Mutating a minibinder against Desulfonatronum tRNA 2-thiouridine synthesizing protein A

Target sequence: MEILTMETRTMQETHPSEWEFDEEFDGGEETCGRVIINLYTYLLPMPPGTKVLLISKDPAAHIEFPAWCRMTKNTLLDKRHPYYLIEYKPELKKE

Starting binder sequence: SREKLVDEKLNLIMSTPMPNEARAALIYLITQIIFLLMKAKREGMSKKAKRKFRKAVRRVLKEVEKELKKFKNKKEYIRVARTIANAAIDYIN

Here is the predicted structure of the unmutated complex.
């Protein structure tokens, strides 16, 4: 039995198909600050270079998330709200 | 608890009117405090680990203050940053 292909019918409601990622993190409609804190906690045990698809519907995400990425040195590879593609890079600085 | 500290300081940030980019810098401070608390816990919360924690929090605070200086209402945002850092320092003592 062939499975109906849904990808062509919903691609306008999903992230760009060329994005490659290892993990998905759905922040939903939570405020961007809460999403960032939860995402950071989730990423702490992950290996360097882990690519994460973040989903955040908070209207502030398109400003706050890129700014946070700049400070943490994580690479924001691409964004198309509510989707954000991040490469996790662990902190290297001594405290 | 760590969760209560984080929740209280996130609420402080969200209840203070500020540009989104300033908010992001303050959220960065919280994430670094979470990381530093984890490190101190891994080191057994010894007196040495707590001293390293306090020094590192002050260093991150200076980094955040530098980012906040570009805003017109910078004094208010820096005051919030210092409140967050001091709460973390009080928490580990």
């Amino acid at each position: 039995m062939e499975i109906l292909t849904m990808e062509t019918r919903t691609m306008q409601e999903t992230h760009p198909s060329e994005w490659e990622f290892d993990e998905e993190f759905d922040g939903g409609e939570e405020t961007c600050g809460r999403v960032i804190i939860n995402l950071y906690t989730y990423l702490l045990p992950m290996p360097p270079g882990t690519k994460v698809l973040l989903i955040s519907k908070d209207p502030a995400a398109h400003i706050e998330f890129p700014a946070w990425c700049r400070m943490t040195k994580n690479t924001l590879l691409d964004k198309r709200h509510p989707y954000y593609l991040i490469e996790y890079k662990p902190e290297l600085k001594k405290e | 608890s760590r969760e209560k500290l984080v929740d209280e300081k996130l609420n402080l940030i969200m209840s203070t009117p500020m540009p989104n980019e300033a908010r992001a810098a303050l959220i960065y401070l919280i994430t670094q405090i979470i990381f530093l608390l984890m490190k101190a816990k891994r080191e057994g919360m010894s007196k040495k680990a707590k001293r390293k924690f306090r020094k590192a929090v002050r260093r991150v605070l200076k980094e955040v203050e530098k980012e906040l200086k570009k805003f017109k209402n910078k004094k208010e945002y820096i005051r919030v940053a210092r409140t967050i850092a001091n709460a973390a320092i009080d928490y580990i003592n």

The site lay mainly on the target's helices, where I37, Y40, W68 and M71 offered a largely nonpolar surface flanked by charged R34 and E64. The 93-residue binder met it chiefly with its second helix, supported by the first and third. All structures and effects here came from computation, and none was confirmed by experiment.

Round 1 combined M14L and M38I, and predicted binding improved. M14, in the binder's first helix, had rested against target T31, and M38, in the second, against target L44. The shorter, branched replacements only grazed those partners, so the contacts did not explain the gain. The variant became the current lead.

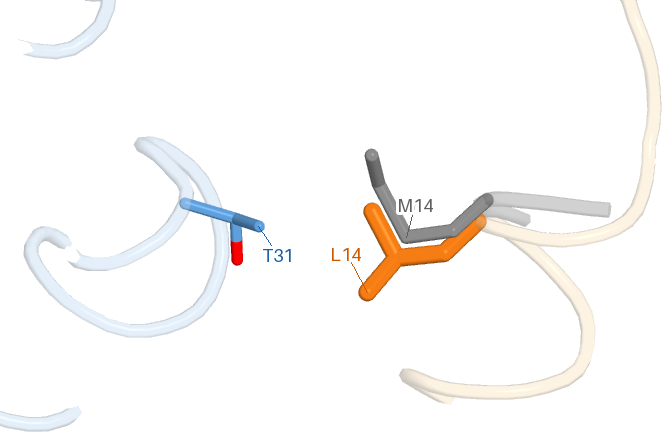
M14L beside target T31, with the old side chain gray, the new one orange and target residues blue. Here and below, any dashes link polar atoms that lie close in one sampled model; the text goes by what most predictions agree on, which may be fewer bonds.

Round 2 tried E21R, I30A and I34P, and computed affinity fell far below the current lead's. No reliable complex emerged. All three sat in the second helix: E21 had brushed target I63 and R70, I30 had leaned on I37, and I34 had skimmed I37, T41 and L44. Alanine offers less nonpolar surface and proline disrupts helices, so either could have contributed.

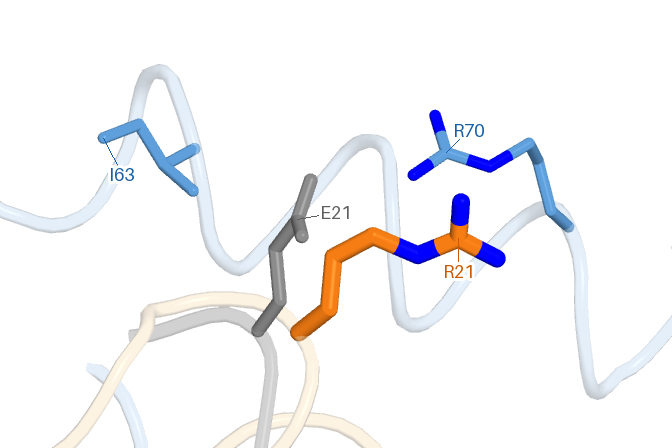
E21R overlaid on the earlier design's pose, with target I63 and R70.

In round 3, L14M and E21K produced a large predicted loss in binding. The restored methionine settled against target T31 again, while K21 pressed on target I63 and brought a positive charge close to R70. Repulsion was possible, but the charge reversal could not be separated from the return to methionine.

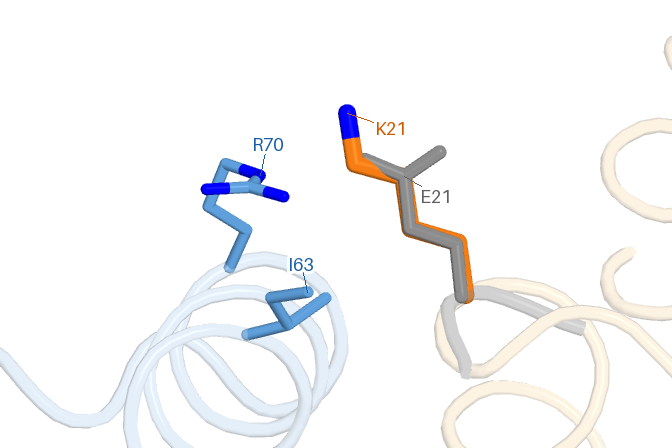
E21K with target I63 and R70.

With D7I, A25H and I30N in round 4, affinity was expected to drop steeply. The binder could not be placed with confidence. Isoleucine could not reproduce the salt bridge from binder D7 to target R34, while histidine and asparagine put polar groups where A25 and I30 had met target M71 and I37. Any of these mismatches might have mattered.

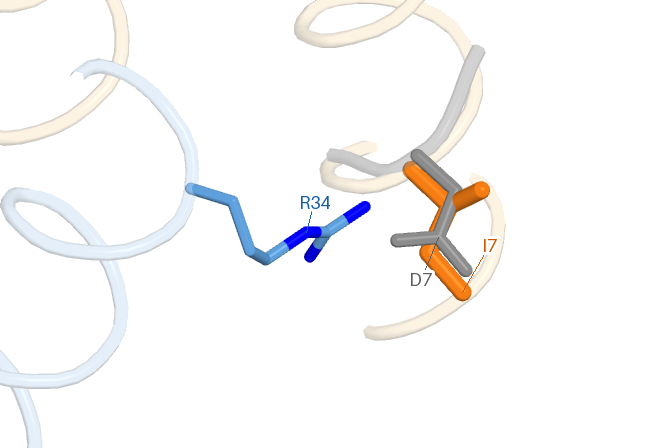
D7I overlaid on the earlier design's pose, with target R34.

For round 5's Q32H and K39F, modelled binding suffered badly. In the second helix, Q32 had lightly touched target Y40, T72 and E91, and K39 had just reached E95. Neither ring found a steady partner, and binder A24 lost its contact with target A67. Such faint original contacts hardly explained the size of the loss, though the change at A24 suggested a shift in seating.

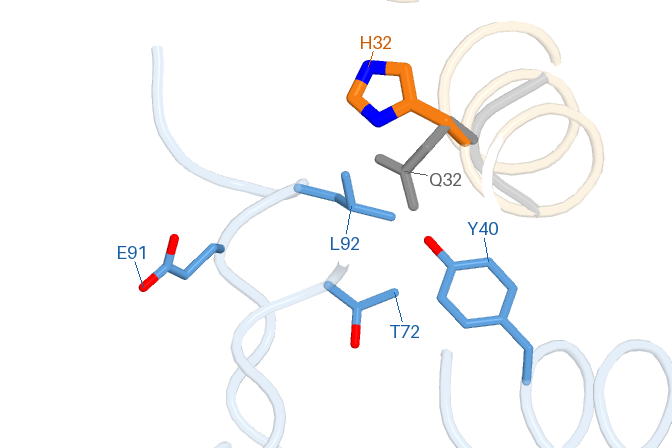
Q32H with target Y40, T72, E91 and L92.

Round 6, with D7W, R23Y and K52H, brought a sharp decline in predicted affinity. The model found no convincing arrangement. The mutations removed the charges behind the salt bridges from binder D7 to target R34 and from binder R23 to target E64, a plausible cause. K52, in the third helix, had only grazed target E95.

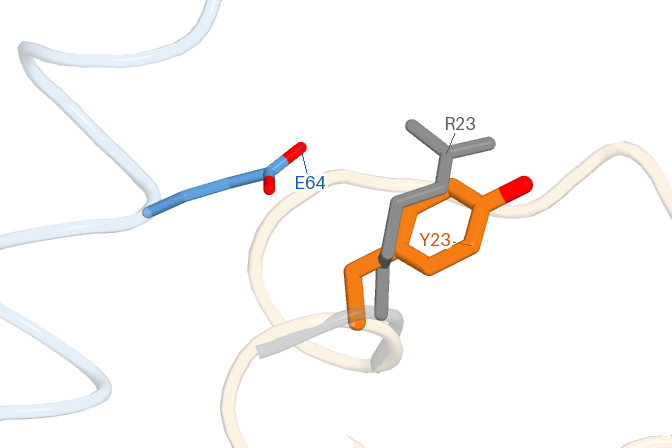
R23Y overlaid on the earlier design's pose, with target E64.

Introduced in round 7, A25E, K39P and E67N caused a large computed loss in binding. The binding mode became uncertain. Binder A25 and E67 had both lain against target M71, and glutamate at 25 would add bulk and charge beside that nonpolar side chain. Proline at 39, where lysine had brushed target E95, may also have distorted the second helix.

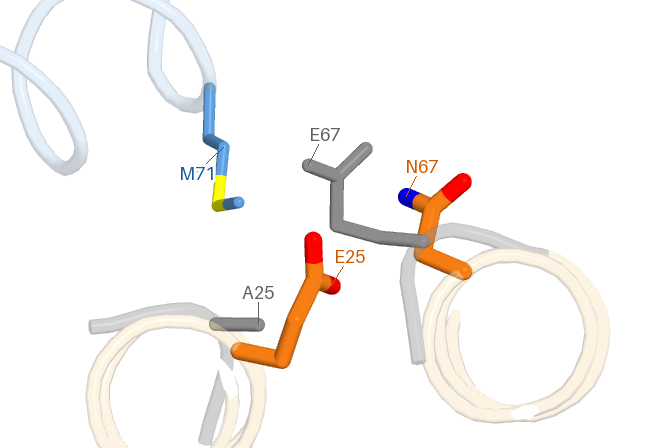
A25E and E67N around target M71.

With Y28V and E67S in round 8, affinity was predicted to decrease. V28 kept the tyrosine's contacts with target M71 and T72 and added W68, but S67 retained only a glancing touch on M71. Both side chains were smaller, so thinner coverage of the methionine may have outweighed the new contact.

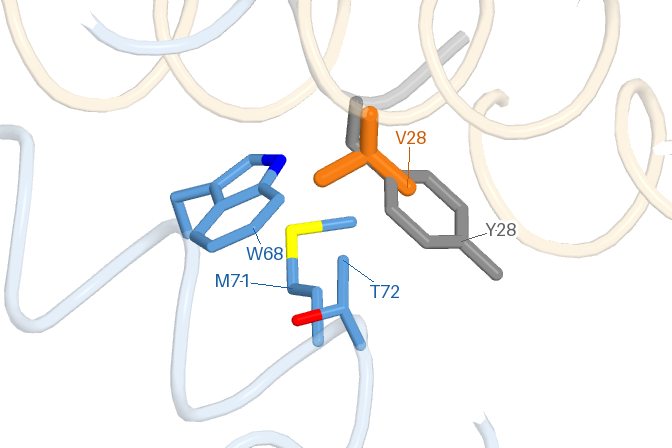
Y28V with target W68, M71 and T72.

As for round 9's L10Y, A24R and T31S, predicted binding worsened greatly. No dependable pose was found. Binder L10 had fitted against target G33, R34 and I37, and A24 against E64 and A67, so larger residues may have crowded both places. Binder T31 had contacted target I37, Y40 and W68, hydrogen bonding to the last. Serine kept its hydroxyl but lacked its methyl group.

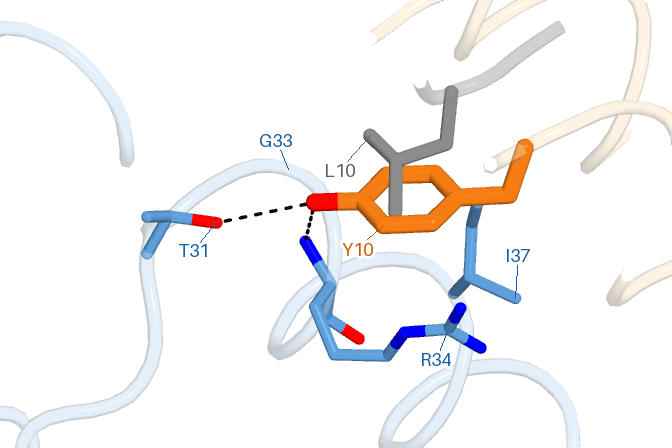
L10Y with target T31, G33, R34 and I37.

Round 10 tried Y28F, K39L and E67I, and computed affinity stayed about level with the current lead, which was retained. F28 still covered target M71 and T72, I67 still met M71, and L39 had no steady partner. The tyrosine hydroxyl and glutamate charge thus seemed dispensable. Beside round 8, this suggested that side-chain size mattered more around M71.

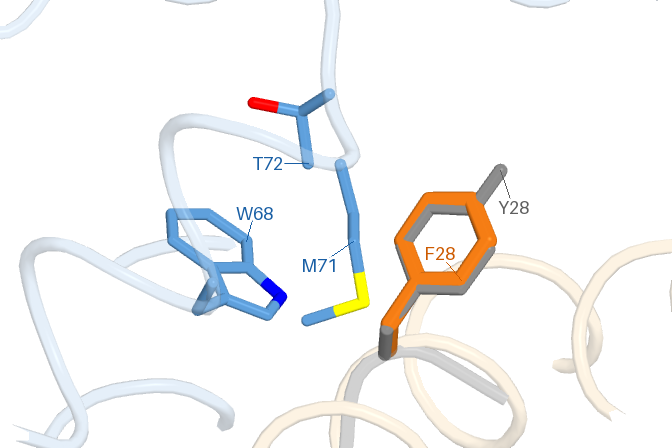
Y28F with target W68, M71 and T72.

In round 11, L10F, R23Q and I27T produced a heavy predicted loss in binding. The complex could not be modelled reliably. Binder L10 and I27 had both nestled against target G33, with I27 also reaching I36. A rigid ring and a smaller polar residue may have fitted that surface poorly, and glutamine lacked the charge R23 had paired with target E64.

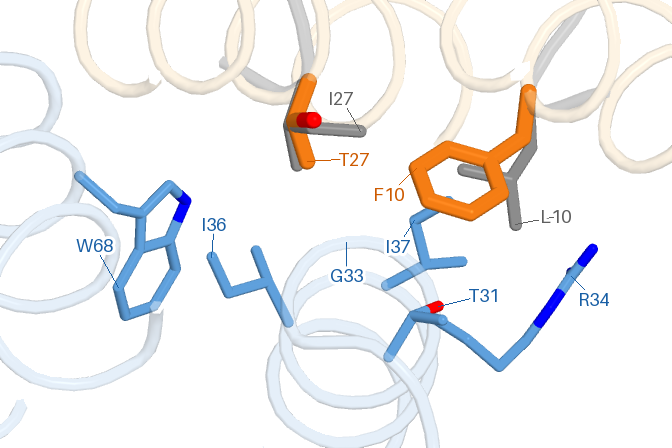
L10F and I27T with target T31, G33, R34, I36, I37 and W68.

With N20H and E63K in round 12, affinity was expected to increase. Binder N20 had contacted target I63 and E64, and histidine kept both, reached A60 and hydrogen bonded to E64. In the third helix, E63 had only skimmed target M71, whereas lysine could donate a hydrogen bond to its backbone, and did. Binder A24 and Y28 also gained contact with target W68. Either new bond may have helped, and this variant became the current lead.

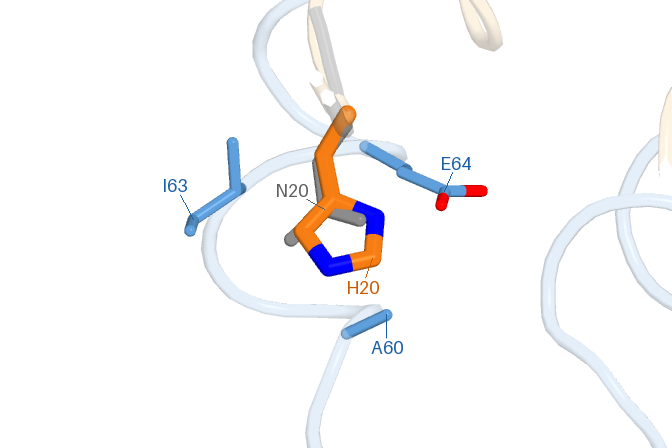
N20H with target A60, I63 and E64.

For round 13's Q32M, F35A and K39R, predicted binding improved. M32 settled against target E91, which glutamine had only brushed. A35 kept the phenylalanine's contact with target Y40 and added L92, which the previously unengaged positions 39 and 36 also reached. Removing the ring may have let the target's loop approach, although no mutation was tested alone. Despite binder Y28 losing its contact with target W68, all three were carried into the current lead.

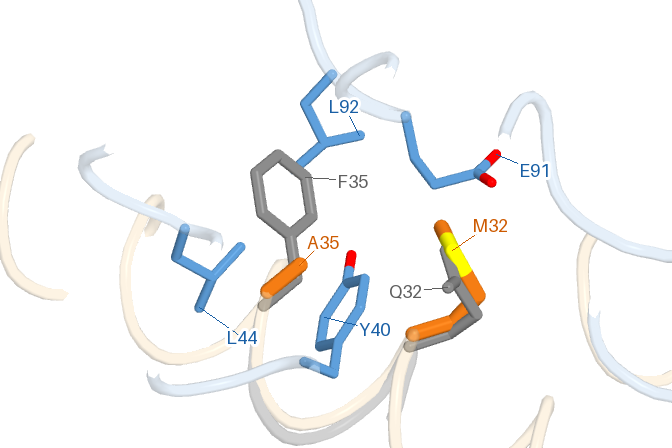
F35A and Q32M with target Y40, L44, E91 and L92.

Round 14, with R23Y, A24Y and A35F, sent modelled affinity far below the current lead's. No credible pose remained. Binder R23 had lain against target E64, A24 against E64, A67 and W68, and A35 against Y40 and L92. Aromatic rings in place of the alanines probably left too little room, though phenylalanine at 35 had been accommodated in earlier leads.

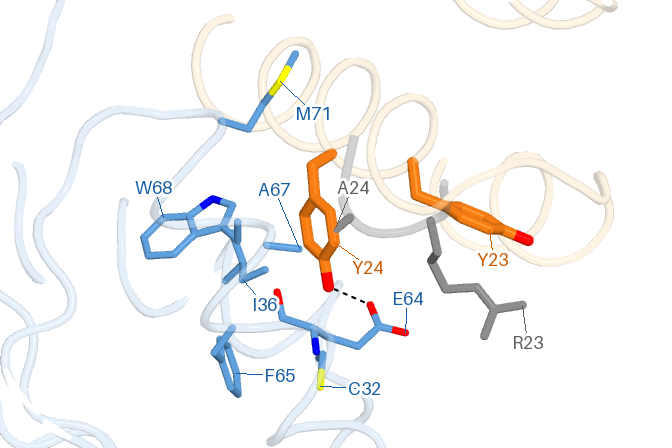
A24Y and R23Y with target C32, I36, E64, F65, A67, W68 and M71.

Introduced in round 15, E8R, E21K and K66R made essentially no difference to predicted binding and were not kept. Binder positions 8 and 66 had no steady target contact before or after. E21 had grazed target I63 and A67, while K21 again leaned on I63 near R70. Its tolerance here argued against repulsion as a full explanation for round 3.

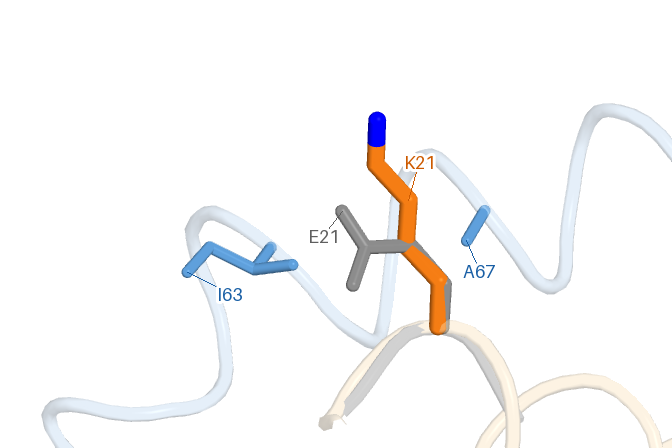
E21K with target I63 and A67.

With R23P and A24L in round 16, affinity was predicted to fall sharply. The binder had no trustworthy placement. Proline gave up the long side chain that had met target E64 and may have strained the helix. Leucine probably overfilled the space A24 had occupied against target E64, A67 and W68.

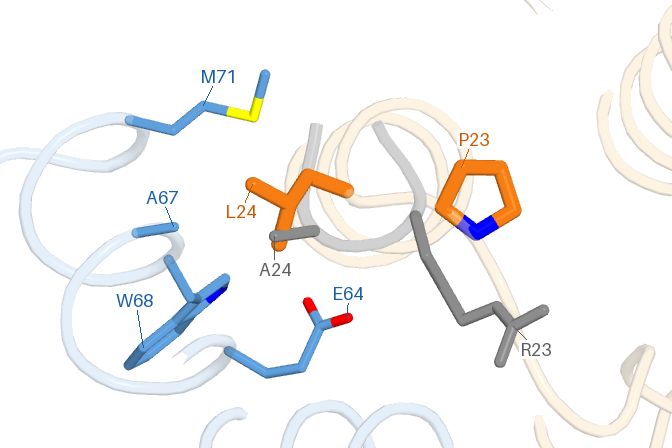
A24L and R23P with target E64, A67, W68 and M71.

The best design was the round 13 variant, carrying M14L, N20H, Q32M, F35A, M38I, K39R and E63K. Its interface was modelled with confidence, and its predicted binding was far better than the starting binder's.

Its sequence: SREKLVDEKLNLILSTPMPHEARAALIYLITMIIALLIRAKREGMSKKAKRKFRKAVRRVLKKVEKELKKFKNKKEYIRVARTIANAAIDYIN

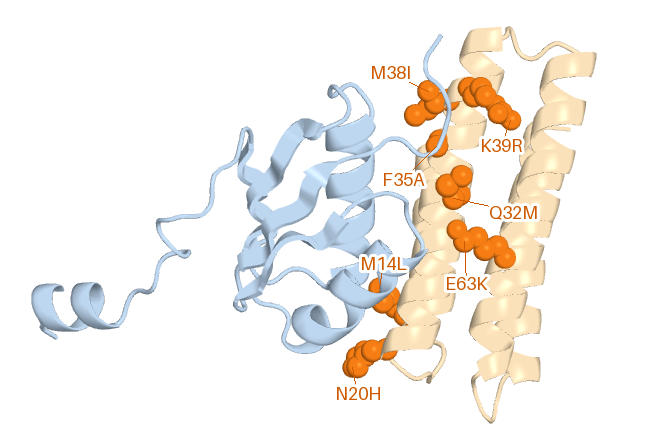
The whole final complex, with the target pale blue, the binder pale orange and side chains differing from the start as orange spheres.

Because mutations came in groups, the preferences at single positions remained inferences. The predictions favored aliphatic binder residues V6, L10, I27 and I30 over the target's G33, I36 and I37, with D7 paired to target R34 and binder T31 hydrogen bonded to target W68. Around target E64, they favored H20 and R23 beside a small A24. Target M71 appeared best served by a small A25, an aromatic ring at 28, a side chain larger than serine at 67 and K63 bonding to its backbone. Toward target Y40, E91 and L92, the favored combination was M32, A35, L36 and R39. The predictions argued against enlarging A24 or A25, placing rings at 10, making 27 or 30 smaller or polar, removing the charges at 7 and 23, and putting proline in the second helix.